User: The target is the C-terminal domain-containing protein of the transcriptional coactivator p15 (PC4) type from bacteria.

Target sequence: MTKVNYEIVKHIGVLSESKTGWTKEINLVSWNNRDPKYDIRDWAPEHEKMGKGITLSKEEVQILIDILNENKPE

Starting nanobody, numbered sequentially along the chain: EVQLVESGGGLVQPGGSLRLSCAASGFSFTFYAMSWVRQAPGKGLEWVAVISPLSARIDYVDSVKGRFTISRDNAKKSLYLQMNSLRAEDTAVYYCARNRLPNSFRRGDIDVRGQGTLVTVSS

Model: All structures and outcomes here come from computation, not from experiment.

User: What happens with Ser28Trp and Asn103Gln in the nanobody?

Model: The pair is predicted to impair binding severely. Ser28 in CDR1 originally hydrogen-bonds to the backbone of target Ile12, while Asn103 in CDR3 bonds to target Thr23 and the backbone of Trp43, Ala44, Glu46 and His47. Larger side chains may not fit, but the mutant cannot be placed reliably, and neither mutation can be blamed alone.

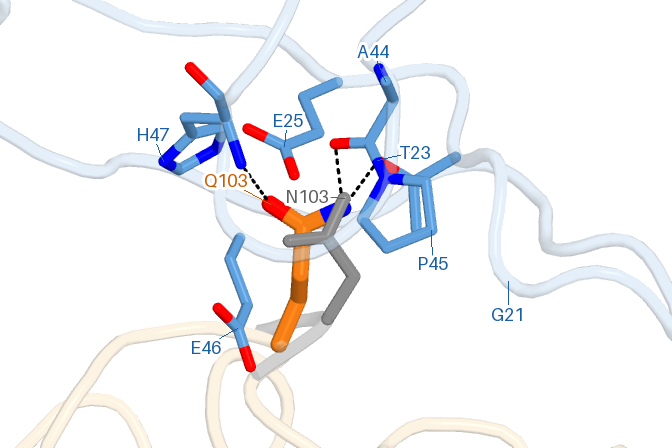
Asn103Gln, with the old side chain gray, the new one orange, and target residues including Thr23, Glu46 and His47 blue. Each close-up shows one of several predicted models, with close polar atoms joined by dashes; the text goes by what most predictions agree on, which may be fewer bonds.

User: What about Ala56Asn with Leu101Tyr?

Model: This design is expected to be a weaker binder than the start. Ala56 in CDR2 originally touches target Glu17, and Leu101 in CDR3 rests against target Glu46 and His47. The new pose is too uncertain to explain the decline.

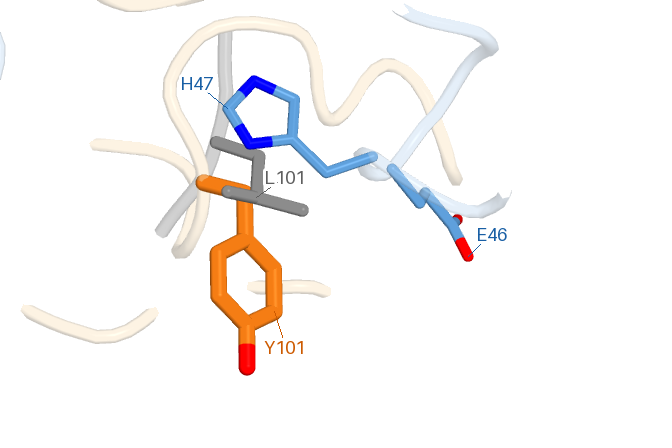
Leu101Tyr beside target Glu46 and His47.

User: And Phe31Tyr with Ala33Asp?

Model: Predicted binding is essentially unchanged, so the start remains the incumbent. In CDR1, Tyr31 adds hydrogen bonds to target His11, Glu25 and His47 but leaves Val14. Position 33 has no steady contact either way, and binder Ser28 and Leu101 lose theirs, so gains and losses may cancel.

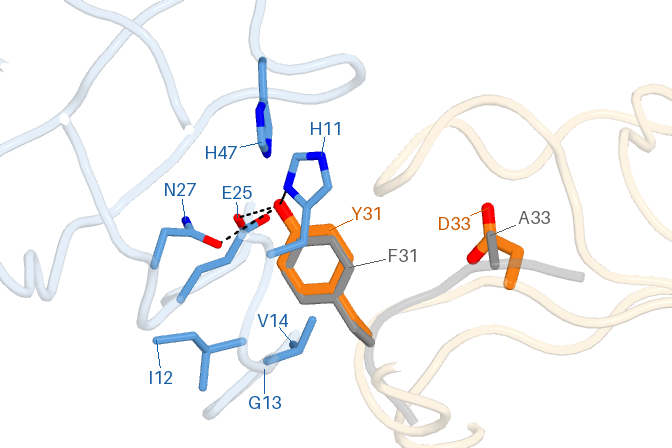
Phe31Tyr and Ala33Asp, with target His11, Glu25 and His47.

User: What does Phe31Tyr do alone?

Model: It is predicted to improve binding and becomes the incumbent. The ring leaves target Val14 but stays against His11, Gly13 and Glu25, adding hydrogen bonds to His11 and Glu25. A hydroxyl plausibly suits this partly polar strand surface, and Ala33Asp appears to mask the benefit in the previous design.

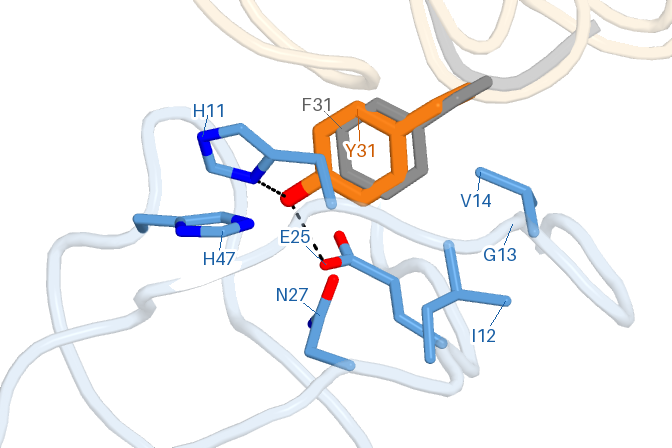
Phe31Tyr beside target His11, Gly13 and Glu25.

User: How does Pro102Leu fare?

Model: It is predicted to destabilize the complex greatly. Pro102 in CDR3 lies against target Val14, and its rigid ring may support the loop in this incumbent. No dependable pose emerges for leucine, so that reason is tentative.

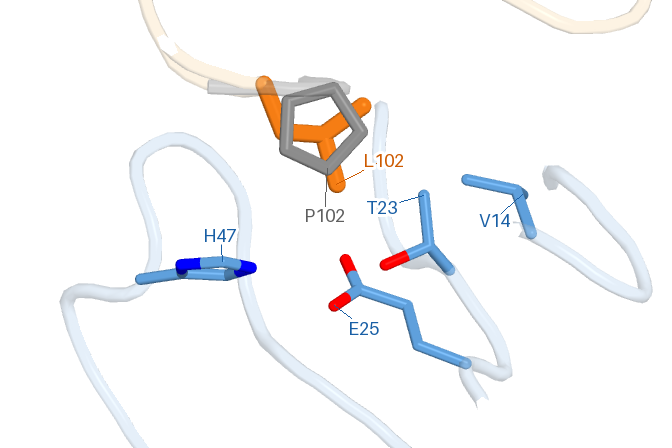
Pro102Leu with target Val14, Thr23, Glu25 and His47.

User: What about Leu54Arg?

Model: The design is inferior by the score. Leu54 in CDR2 covers target Val14, Ser16 and Glu17, whereas arginine keeps only the Glu17 contact and its own backbone hydrogen bond to that residue. It seems to surrender nonpolar contact without gaining a salt bridge, despite an added bond from binder Ala56 to target Glu17.

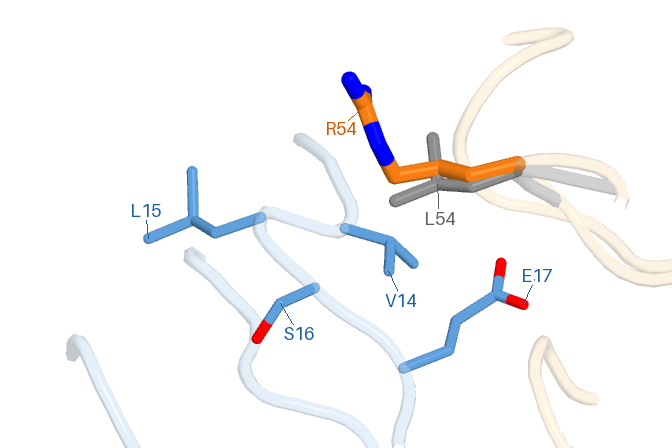
Leu54Arg beside target Val14, Ser16 and Glu17.

User: And Pro53Leu with Ala56Val?

Model: Together they are predicted to strengthen binding, and both join Tyr31 in the incumbent. In CDR2, Leu53 retains the contact with target Val14, and its backbone bonds to Glu17, plausibly through the amide hydrogen that proline lacks. Val56 reaches target Lys19 as well as Glu17. Neither mutation can take sole credit.

CDR1 also rearranges. Binder Ser28 bonds to target His11, Tyr32 leaves it, and binder Thr30 meets target Val14. Tyr31 trades its earlier hydrogen bonds for ones to target Asn27 and the backbone of Ile12, Gly13 and Ile26.

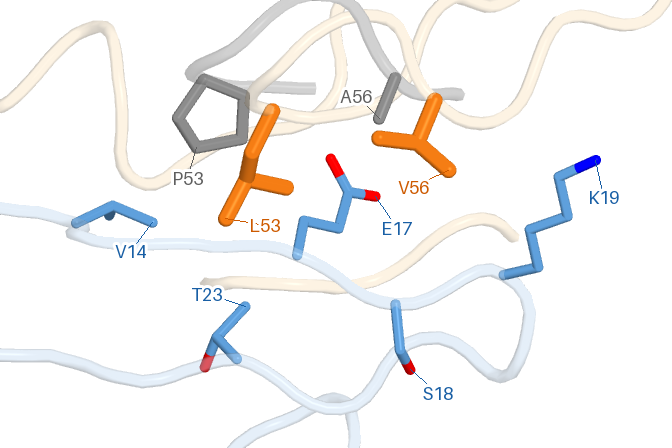
Pro53Leu and Ala56Val with target Val14, Glu17 and Lys19.

User: What does Val56Tyr do?

Model: It is predicted to weaken binding sharply. Tyrosine still touches target Glu17 but loses Lys19, and binder Ser28 loses its bond to target His11. The large ring probably fits this spot less well than compact valine.

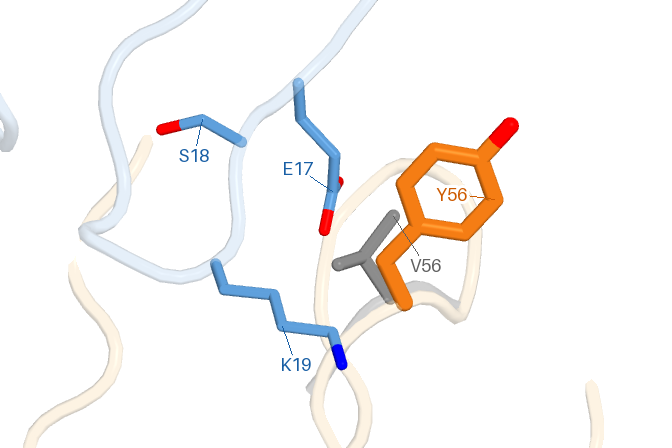
Val56Tyr beside target Glu17, Ser18 and Lys19.

User: How about Tyr31Leu?

Model: A much weaker binder is expected. Leucine touches only target His11 and Gly13, giving up Val14, Glu25, Asn27 and all of tyrosine's hydrogen bonds. Binder Ser28 and Thr30 disengage too, suggesting that the flat ring helps seat CDR1 on the strands.

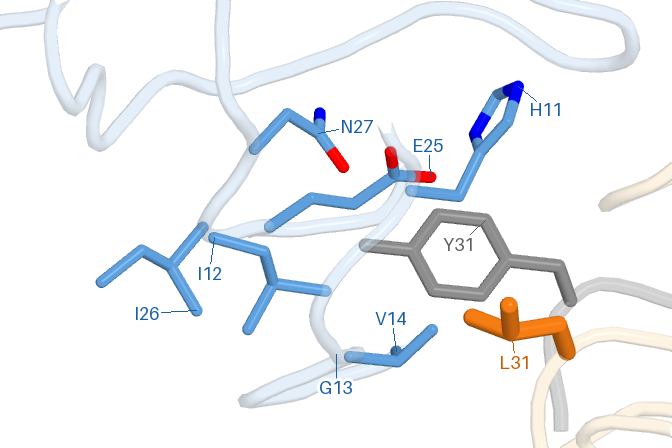
Tyr31Leu with target His11, Gly13, Glu25 and Asn27.

User: And Ala33Asp by itself?

Model: It is far inferior to the incumbent by the score. Neither side chain steadily touches the target, so the effect looks indirect. Binder Ser28 loses its bond to target His11, and binder Asn103 loses contacts with target Pro45 and Glu46 while gaining Gly21. A charge here may disturb the neighbouring loops.

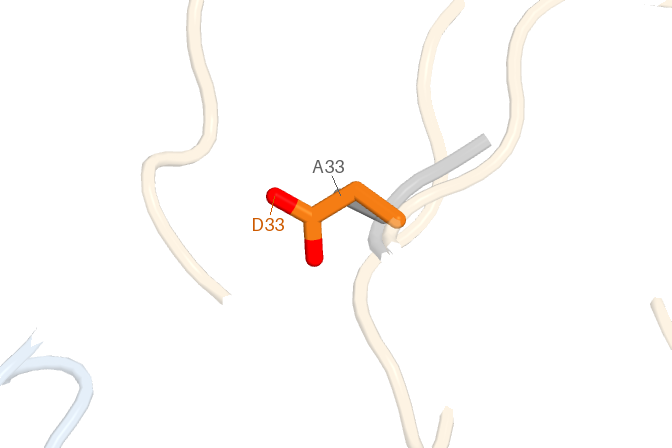
Ala33Asp, with no target residue near enough to draw.

User: What does Pro102Leu do in the present incumbent?

Model: Here it is predicted to stabilize the complex, and it is carried forward. Leucine preserves the main-chain hydrogen bond with target Glu46 and adds contact with His11, although binder Asn103 leaves target Pro45. Before this mutation, position 102 already contacts target Glu46 instead of Val14, so the CDR2 mutations may have created a setting where leucine fits.

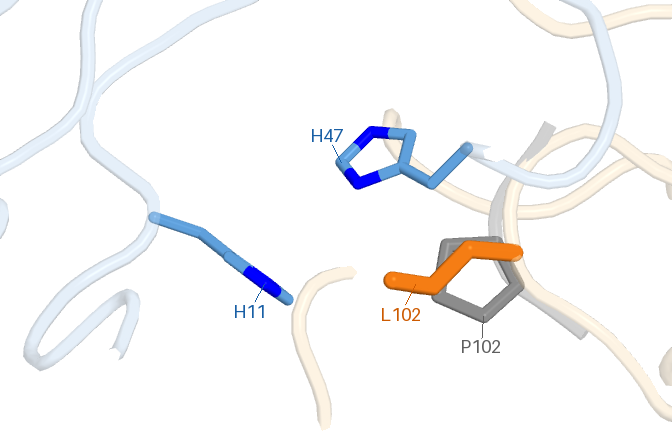
Pro102Leu beside target His11 and His47.

User: What about Leu53His with Arg57Gly?

Model: This pair is predicted to impair binding greatly. In the incumbent, Leu53 lies against target Val14 and Arg57 forms a salt bridge with target Glu17. Histidine is more polar than leucine, and glycine removes the charge. Either could matter, but the mutant's placement is unreliable.

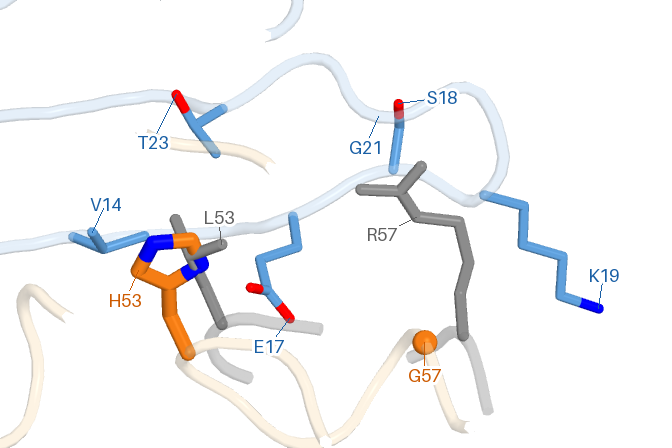
Leu53His and Arg57Gly with target Val14, Glu17 and Gly21.

User: And Leu102Arg?

Model: The design is expected to be a far weaker binder. Arginine keeps leucine's contacts and even hydrogen-bonds to target His11, while binder Leu53 loses target Val14. That loss, or the cost of partly burying a charge, may outweigh the new bond.

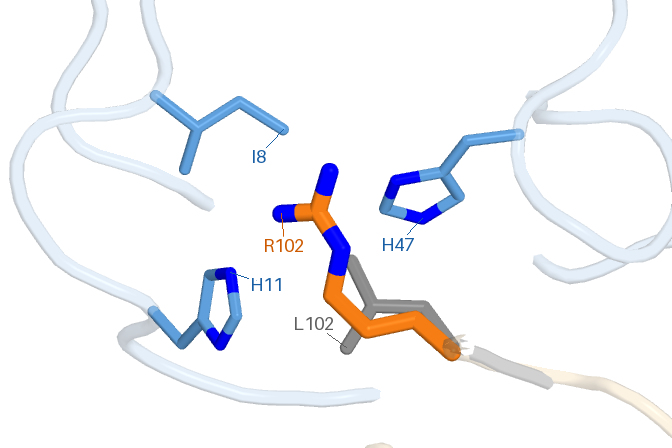
Leu102Arg with target Ile8, His11 and His47.

User: How do Val56Ala and Leu102Pro fare together?

Model: Restoring both starting residues is predicted to weaken binding. Ala56 gains a backbone bond to target Glu17 but misses Lys19, while Pro102 touches target His11 without bonding to Glu46. The binder also loses the Arg57 salt bridge and Ser28 hydrogen bond, though Asn103 regains target Ala44 and Pro45. The two mutations' effects cannot be separated here.

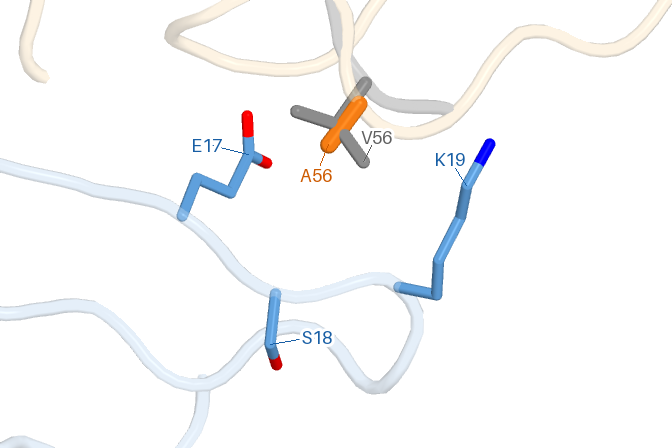
Val56Ala beside target Glu17, Ser18 and Lys19.

User: What about Tyr31Phe?

Model: It is about level by the score, and the incumbent keeps tyrosine. Phenylalanine covers target His11, Ile12, Gly13, Val14 and Glu25 without tyrosine's hydrogen bonds. In this setting the ring seems to matter more than the hydroxyl. The bond from binder Ser28 to target His11 also disappears, so its loss alone probably does not explain the earlier declines.

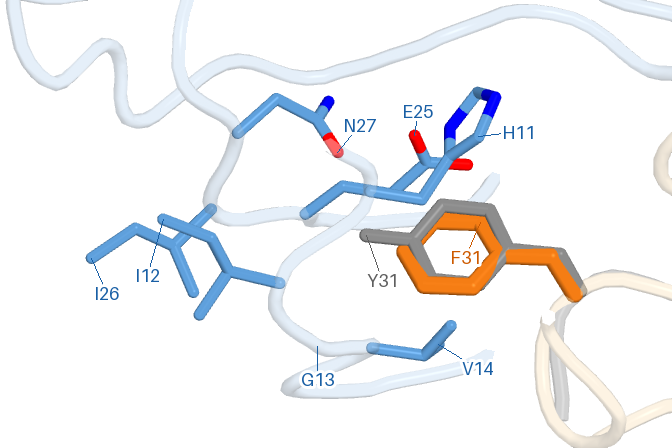
Tyr31Phe with target His11, Ile12, Gly13, Val14 and Glu25.

User: And Tyr31Asp with Asn103Phe?

Model: The combination is predicted to destabilize the complex severely. It removes the ring at 31 and puts an acid near target Glu25, while a bulky ring replaces the asparagine that bonds to the backbone of target Gly21 and Glu46. Both are plausible causes, but there is no trustworthy pose to distinguish them.

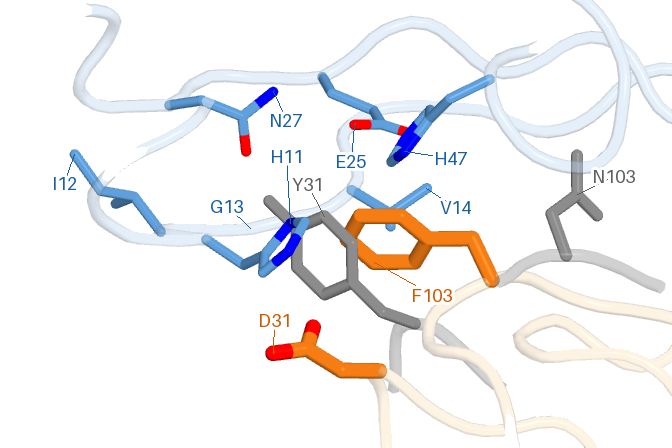
Tyr31Asp and Asn103Phe, with target His11, Glu25 and His47.

User: What does Tyr31Gln do?

Model: It is predicted to impair binding greatly. Of tyrosine's target partners, glutamine keeps only His11, and binder Ser28 and Thr30 lose their contacts. The ability to hydrogen-bond apparently cannot replace a broad aromatic face.

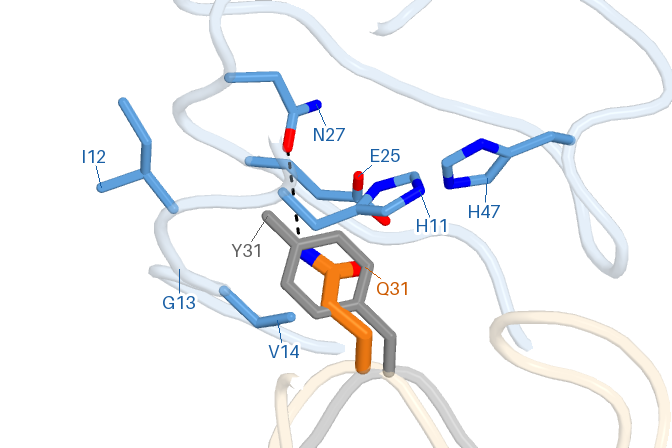
Tyr31Gln with target His11, Gly13, Val14 and Asn27.

User: Which design is best overall, and what does this target want?

Model: The best carries Phe31Tyr, Pro53Leu, Ala56Val and Pro102Leu. It is expected to be a much stronger binder than the start, and its interface is modelled with confidence.

Final sequence: EVQLVESGGGLVQPGGSLRLSCAASGFSFTYYAMSWVRQAPGKGLEWVAVISLLSVRIDYVDSVKGRFTISRDNAKKSLYLQMNSLRAEDTAVYYCARNRLLNSFRRGDIDVRGQGTLVTVSS

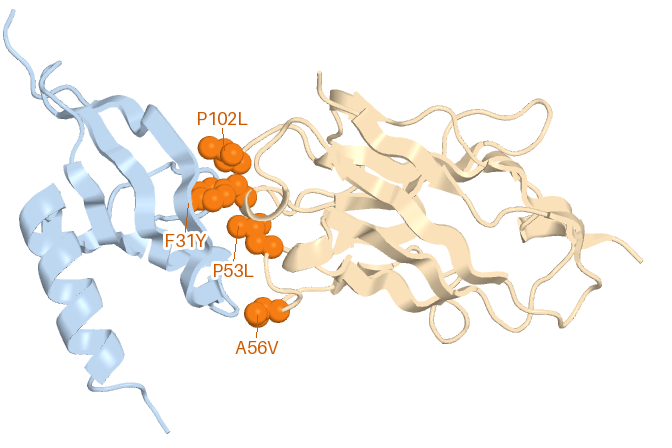
The final complex, with the target pale blue, the binder pale orange and the side chains that differ from the start as orange spheres.

The predictions favor an aromatic ring at binder position 31, lying across the target strands around His11, Gly13 and Glu25. Tyrosine has the advantage in the starting design, but phenylalanine does about as well in the final one.

In CDR2, they favor leucines at 53 and 54 against target Val14 and a compact valine at 56 reaching target Lys19, though the gain from 53 and 56 is shared. Binder Ser52, Arg57 and the backbone at 53 and 54 supply polar partners for target Glu17.

In CDR3, they favor leucine at 102 beside target His11, but only with the CDR2 mutations present. Target Glu46 is held by the binder backbone at 102 and 103, a hydrogen bond from Ser104 and a salt bridge from Arg106. Keeping binder Ser28, Arg57, Leu101 and Asn103 looks prudent, although each is changed only alongside another mutation.

The predictions disfavor leucine or glutamine at 31, aspartate at 33, tyrosine at 56, and arginine in place of leucine at 54 or 102.